Engineer: The target is the acylphosphatase-like protein MJ1331, from Methanocaldococcaceae.

Target sequence: MVASMATTYELRIYGNVECAEFIDKVESLGKLLDVNGVVYVYKDSVRILANFPNEKKRQLFKEIIKDLEDDGGLIKVERIEERDLNTYIEFPNGLNKISTNELKEINKKLDKTISYLENIFNALEKQIKVSEEIRDILKDTFEV

Starting minibinder: HTIREELEEIGDALVGHAKALLVELQADPDADPADIREVQRLREMLRRAADDPDLLRVARALKSVARALIRIAEKRRRRQQ

Computed backbone of the complex, before any changes:
């Protein structure tokens, strides 16, 4: 236990695995086993960079993935390669799918959020200006 | 979902993207060192945004990070073709 240092692992999963159904199953399994990291299609494989709570959960994660099959029989895990990165990469909570398409969707969502926040800011500026005008009217009314 | 929660989720997703891209760049002997430095700068921007109370400033920072990550990822894709 004392010699057990937190480290990040790379897994490369080969086979008929590049479909969204397989990646969704991997994300769900990560949530179940408290795995933090990312999963994505990388060249001819599915790549995972992840932190596991302990070695028992890491081995269980690999064993369950090795036996994953879909209802249609299209998913087939042929090989899992594992590499200790010999470093710790902190990831936000959860095992999450990443992709360039997701980055583009994030970019669009941020445009909408920025526009919404700018509209709120502009409305608050207008309220401040009205309040200042009322104050100035009151000040002028009481100066004789 | 509040806007703060939405931006935190986006920030977390961008952290994952940036860290995965950095692993790829550092493992590639042909990688442009400027791209490695840029991704490291983007990670610092994400770290600062996580603690920033100004939602508009956070949203703008996250958009800058997302655009830069897209640019670098597309640059790598073209080089590998």
């Amino acid at each position: 236990m004392v010699a057990s240092m937190a480290t990040t692992y790379e897994l490369r999963i080969y086979g008929n695995v590049e479909c969204a159904e397989f990646i969704d199953k991997v994300e769900s399994l990560g949530k179940l086993l408290d795995v933090n990291g990312v999963v994505y299609v990388y060249k001819d494989s599915v790549r995972i960079l992840a932190n596991f709570p302990n070695e028992k959960k890491r081995q269980l994660f690999k064993e369950i993935i090795k036996d994953l099959e879909d209802d249609g029989g299209l998913i087939k895990v042929e090989r899992i390669e594992e590499r200790d990165l010999n470093t710790y990469i902190e990831f936000p909570n959860g095992l999450n799918k990443i992709s360039t398409n997701e980055l583009k969707e994030i970019n669009k969502k941020l445009d909408k959020t920025i526009s919404y926040l700018e509209n709120i800011f502009n409305a608050l500026e207008k309220q401040i200006k009205v309040s200042e005008e009322i104050r100035d009217i009151l000040k002028d009314t009481f100066e004789v | 979902h509040t806007i703060r929660e939405e931006l935190e989720e986006i920030g977390d997703a961008l952290v994952g993207h940036a860290k995965a891209l950095l692993v790829e760049l550092q493992a590639d002997p042909d990688a442009d060192p400027a791209d490695i430095r840029e991704v490291q700068r983007l990670r610092e921007m994400l770290r600062r945004a996580a603690d920033d109370p100004d939602l508009l400033r956070v949203a703008r920072a996250l958009k800058s990070v997302a655009r830069a990550l897209i640019r670098i990822a597309e640059k790598r894709r073209r080089r590998q073709q």

Analyst: All structures and outcomes here are a model's predictions, unverified by measurement.

Engineer: Would the binder mutations E to R at position 6, L to G at 56 and K to N at 63 be expected to raise or lower binding?

Analyst: Lower it sharply, most likely, with no reliable placement on the target. Originally, binder E6 hydrogen-bonds to target T113, L56 lies against target I114, L117 and E118, and K63 forms a salt bridge with target D111. The mutant alters all these side chains, so the blame can't be divided.

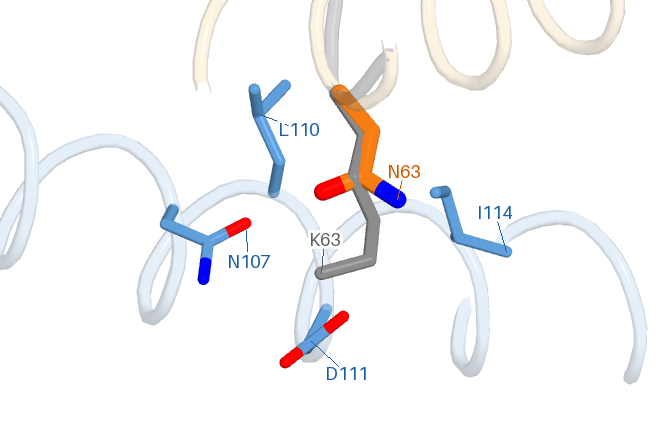
K to N at position 63, overlaid on the earlier pose near target N107 and D111, with the old side chain gray, the new one orange and target residues blue. Only one of the repeated predictions is pictured each time, with dashes for its possible hydrogen bonds; the description keeps to bonds found in a majority of the models.

Engineer: With E to K at position 74, would the binder be predicted to lose grip?

Analyst: Yes, badly, and the model can't settle on a complex. Binder E74 pairs with target K104. Reversing the charge puts lysine beside lysine, plausibly turning attraction into repulsion.

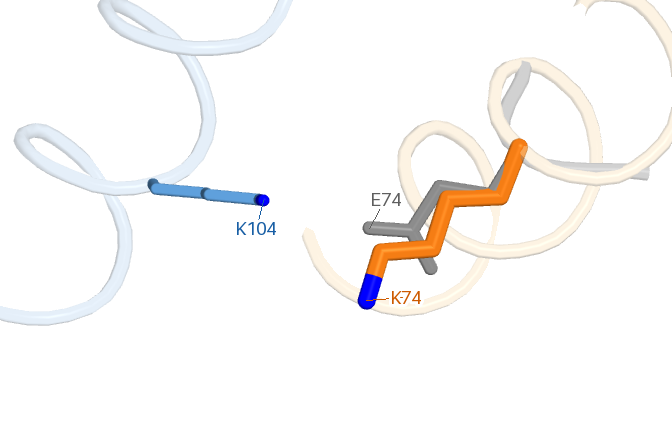
E to K at position 74, overlaid on the earlier pose beside target K104.

Engineer: Would skipping G to N at position 16 mean missing a better binder?

Analyst: Yes, it's predicted to bind better, and it becomes the incumbent. Glycine only grazes target V38 and I98, whereas asparagine rests against V38, probably filling space that glycine leaves empty. Binder I70 also gains contact with target N107.

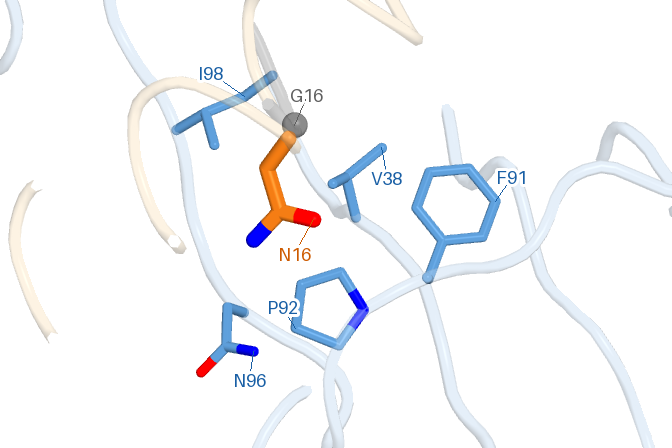
G to N at position 16, with target V38, P92 and I98.

Engineer: Is the mutant with H to Q at position 17, V to L at 23 and A to V at 59 predicted to bind worse than the incumbent?

Analyst: Yes, much worse. Binder Q17 trades histidine's hydrogen bond to target E102 for bonds to the backbone of K97 and S99. Position 23 switches from target L49 to F91, and V59 adds target L110 and T113. Meanwhile, the binder's D12 and V15 leave target P92, and its N16 leaves V38. The larger side chains may shift the binder, though no mutation is isolated.

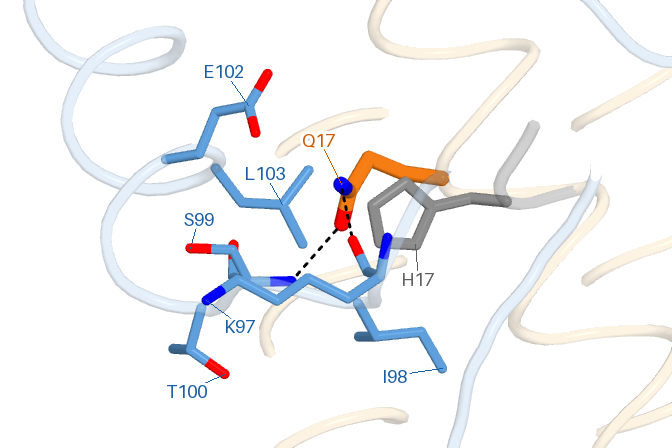
H to Q at position 17, with target K97, S99, E102 and L103.

Engineer: Would E to K at position 6, L to Q at 14 and R to K at 60 hurt how it sticks?

Analyst: Yes, they're predicted to hurt severely, leaving no dependable arrangement. In the incumbent, binder E6 meets target K109, L14 meets target I106, and R60 pairs with target E118. Like charges near K109 or a polar group against I106 could be responsible, while position 60 keeps its charge.

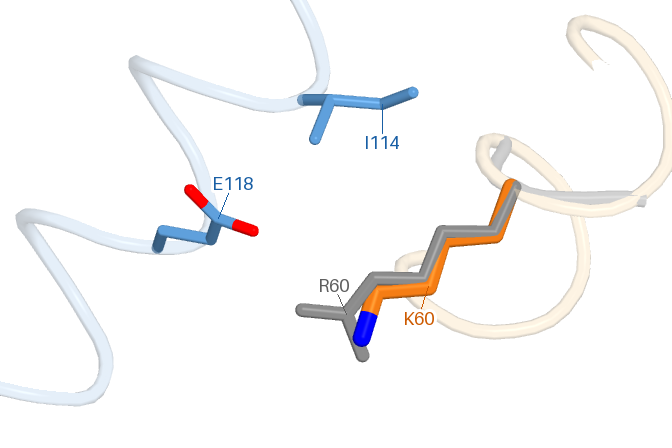
R to K at position 60, overlaid on the earlier pose near target I114 and E118.

Engineer: Should H to M at position 1, N to R at 16 and A to T at 68 raise or lower predicted binding?

Analyst: Lower it greatly, and the binder's placement becomes uncertain. Of the old residues, only N16 steadily touches the target, at V38. That alone doesn't implicate arginine, and the contacts leave the cause open.

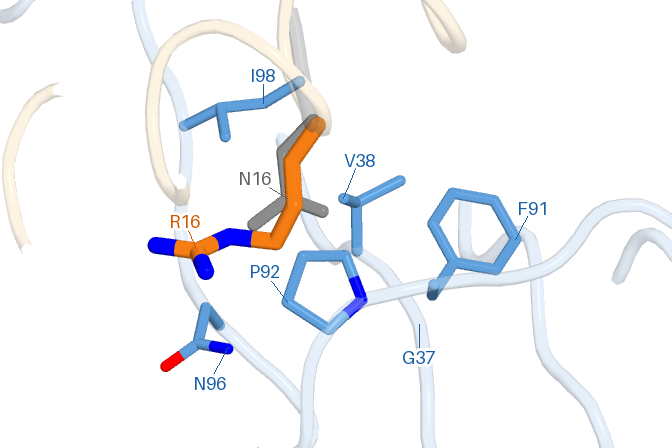
N to R at position 16, overlaid on the earlier pose near target V38, P92 and N96.

Engineer: Would K to F at position 19 loosen the modelled grip?

Analyst: Yes, considerably. Phenylalanine keeps lysine's contacts with target I89 and F91 but loses E90, including the backbone hydrogen bond. Binder H17 also loses target S99 and E102, and binder I3 loses target Y116. The rigid ring may fit this loop poorly and disturb the whole helix.

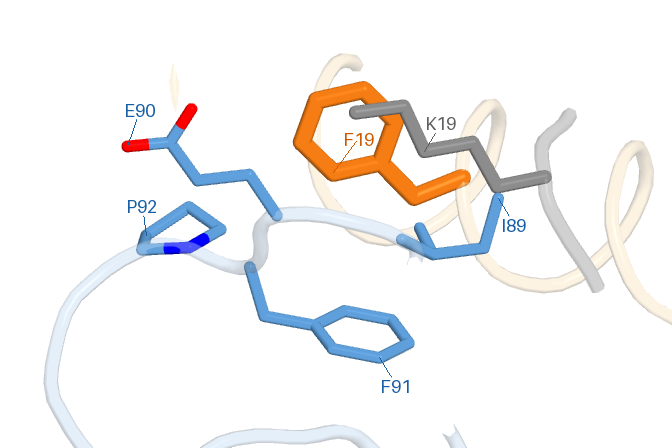
K to F at position 19, with target I89, E90 and F91.

Engineer: If I drop the mutant with D to W at position 12, A to K at 13 and L to Y at 69, do I miss a better binder?

Analyst: No, it's expected to bind about the same, so the incumbent stays. Binder W12 moves from target P92 to N93 and N96, K13 gains a salt bridge to target E102, and Y69 keeps target L103. Losses elsewhere, including binder V15 against target P92 and binder L55 against target L117, may offset the gains.

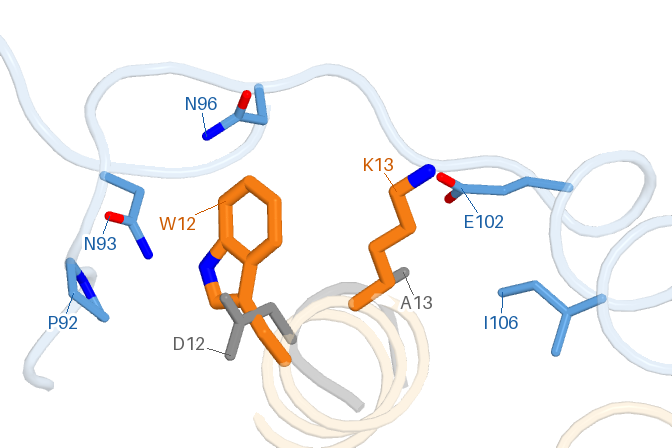
A to K at position 13 and D to W at 12, with target P92, N93, N96, E102 and I106.

Engineer: Is binding predicted to be worse with E to Q at position 38, A to V at 66 and Q to R at 80?

Analyst: No, it's comparable, and the incumbent stands. Binder positions 38 and 80 hardly engage the target either way. V66 nestles against target L103, I106 and N107, a patch alanine only skims. Binder E74 loses its salt bridge to target K104, so losing that pair appears more tolerable than reversing its charge.

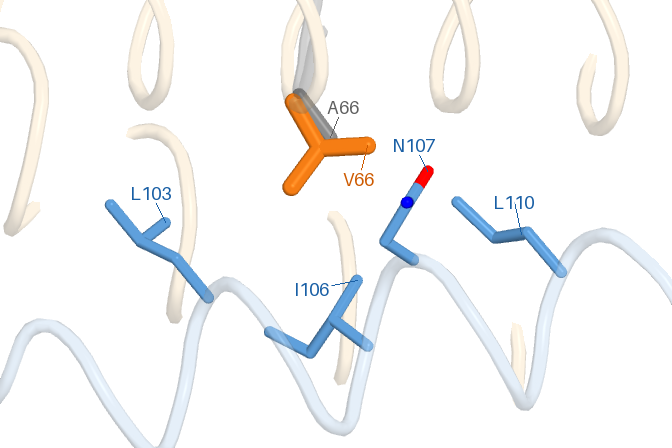
A to V at position 66, with target L103, I106 and N107.

Engineer: Would K to L at position 19, A to E at 27 and S to E at 64 hurt adhesion?

Analyst: No, they should help, and this mutant becomes the incumbent. Where alanine has no steady contact, binder E27 hydrogen-bonds to target Y42 and forms salt bridges with R47 and R83, while binder E24 gives up its bridge to R47. Position 64 stays clear of the target. L19 keeps target I89 and F91 but loses the E90 bond, so that loss alone probably doesn't explain phenylalanine's result. An acid between arginines is an appealing explanation for the gain, but it isn't isolated.

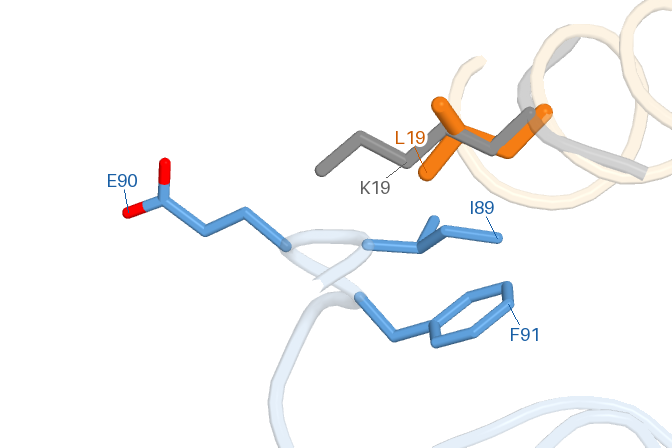
K to L at position 19, with target I89, E90 and F91.

Engineer: Which way would D to Y at position 12, A to G at 59 and R to K at 60 move binding?

Analyst: Neither way, most likely, so they aren't kept. Binder Y12 still meets target P92, and K60 preserves arginine's contact with target I114 and salt bridge to E118. G59 only brushes I114, where alanine sits snugly, with no apparent net cost.

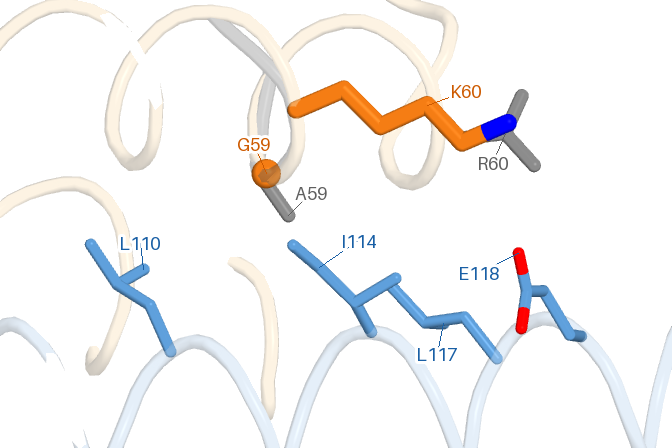
R to K at position 60 and A to G at 59, with target L110, I114 and E118.

Engineer: Would it lose grip with N to R at position 16, L to K at 19 and E to D at 24?

Analyst: No, the predicted grip holds about level, and the incumbent remains. Binder R16 keeps target V38 and P92 and adds hydrogen bonds to N96 and the N93 backbone, so arginine can fit here. K19 regains the target E90 backbone bond but loses F91. The shorter D24 keeps target Y42 but loses its bond to Y40. These trades may cancel.

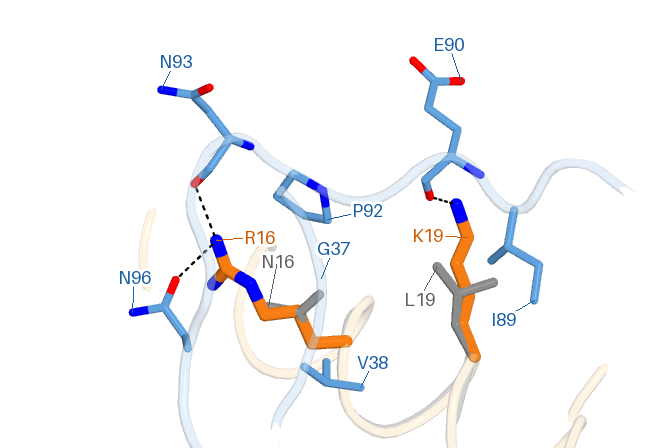
N to R at position 16 and L to K at 19, with target V38, I89, E90, N93 and N96.

Engineer: Would leaving out the mutant with E to Q at position 24, L to F at 62 and L to V at 69 cost me a better binder?

Analyst: No, its predicted binding falls steeply. Binder position 24 leaves target Y40 and Y42 for T100 and L103, position 62 moves from target L110 to L117, and 69 from target L103 to L110. Binder E27 also loses target R83. The binder seems to slide along the target's helix, though which mutation drives that is unclear.

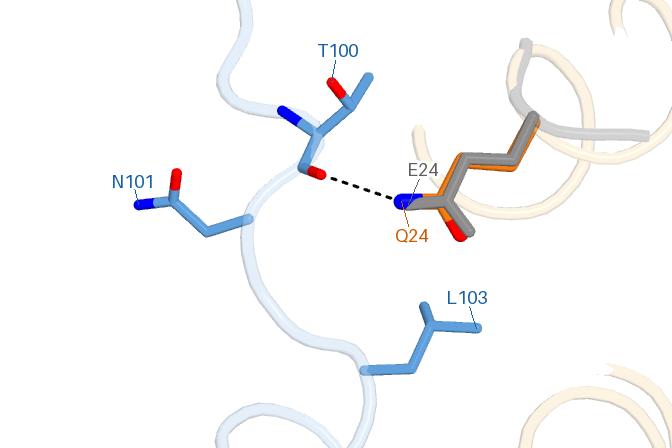
E to Q at position 24, with the old binder overlaid on the new pose near target T100 and L103.

Engineer: Does the model rate I to P at position 10, H to A at 17 and I to L at 70 below the incumbent for binding?

Analyst: Yes, it's worse. Binder P10 loses isoleucine's contact with target L110, and proline tends to disrupt helices. A17 keeps target L103 but loses I98, S99 and E102. L70 retains target L103 and K104, exchanging N107 for T100. Any of these could contribute.

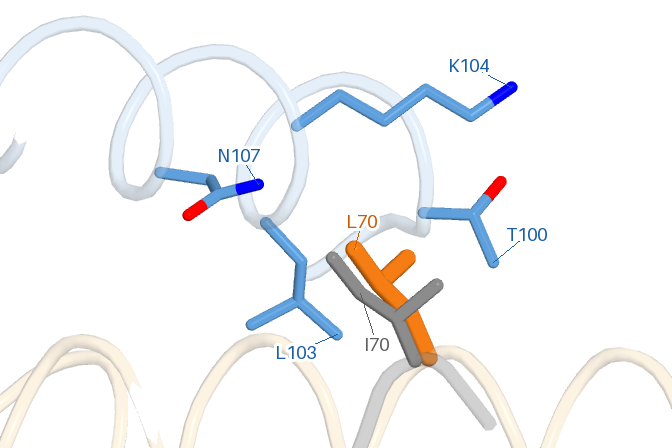
I to L at position 70, with target T100, L103, K104 and N107.

Engineer: Would I to A at position 70 alone hurt how it sticks?

Analyst: Yes, it's predicted to hurt a great deal. Isoleucine covers target L103, K104 and N107, while alanine ends up farther along that helix, just grazing L110 and I114. Hydrophobic bulk here probably holds the binder in register.

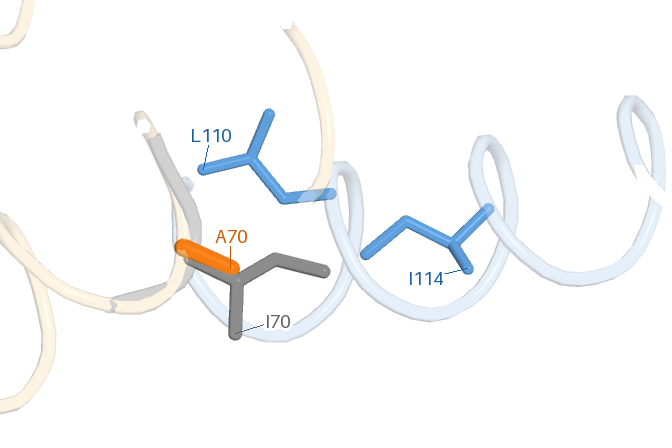
I to A at position 70, with the old binder overlaid on the new pose near target L110 and I114.

Engineer: Should L to K at position 56 raise or lower binding?

Analyst: Neither; it likely changes little, and leucine stays. Its close contacts with target I114, L117 and E118 give way to glancing ones with L117, E118 and F121. Binder E6 gains a salt bridge to target K109, which may compensate, or position 56 may simply be forgiving.

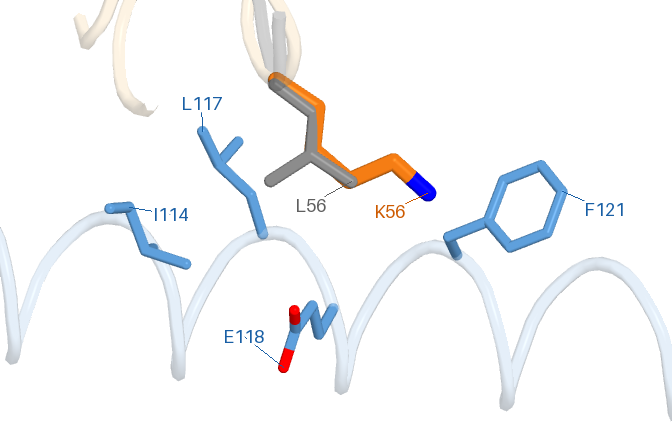
L to K at position 56, with target I114, L117, E118 and F121.

Engineer: Would H to Y at position 17 weaken the predicted grip?

Analyst: No, it's about the same, so histidine is retained. Tyrosine keeps target I98, S99 and L103 and hydrogen-bonds to T100 instead of E102, though binder L14 loses target I106. Either polar ring appears to suit this site.

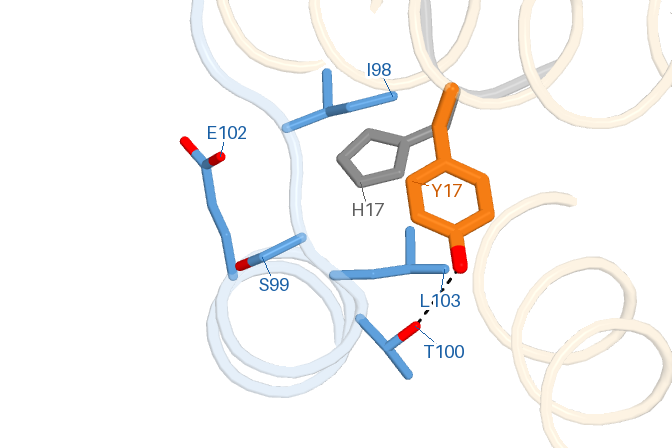
H to Y at position 17, with target I98, S99, T100, E102 and L103.

Engineer: Would dropping E to V at position 6 mean missing a better binder?

Analyst: No, predicted binding is similar, and the incumbent stays. Both side chains only skim target K109, so the acid probably contributes little.

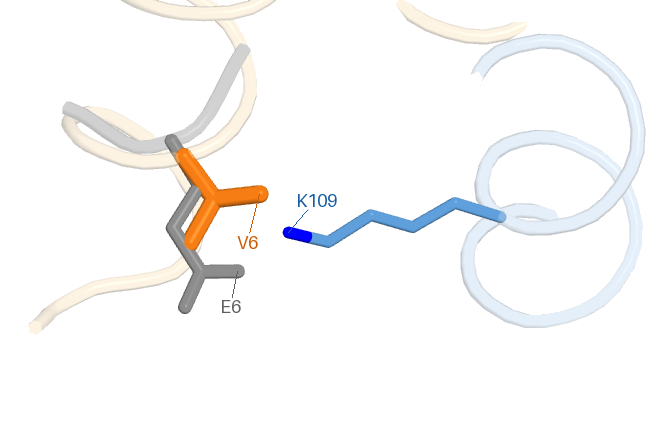
E to V at position 6, beside target K109.

Engineer: Which design is best overall?

Analyst: The one with G to N at position 16, K to L at 19, A to E at 27 and S to E at 64. It's predicted to bind far better than the start, with a confidently modelled interface.

Final sequence: HTIREELEEIGDALVNHALALLVELQEDPDADPADIREVQRLREMLRRAADDPDLLRVARALKEVARALIRIAEKRRRRQQ

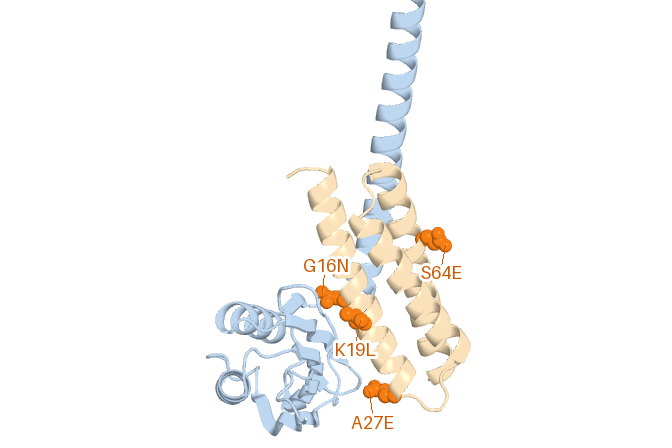
The final complex, with the target pale blue, the binder pale orange and side chains that differ from the start as orange spheres.

Engineer: What does this target want from a binder?

Analyst: The predictions favor hydrophobic side chains along the target's helix from L103 to L117. Binder I70 has the clearest support, while I10, L14, L62 and L69 make contacts but are never changed alone. Opposite charges flank that strip, with binder E74 facing target K104, K63 facing D111, and arginine or lysine at 60 facing E118.

On the neighboring strands and loops, they favor asparagine over glycine at binder position 16, against target V38, along with a polar ring at 17 and leucine or lysine at 19. An acid at 27 complements target R47 and R83, though its individual benefit is inferred. Binder positions 12 and 56 look tolerant, and 6 accepts valine.

They argue against lysine at binder position 74, phenylalanine at 19 and alanine at 70, and suggest caution with proline in the first helix or with mutations that add local contacts while shifting the rest of the interface.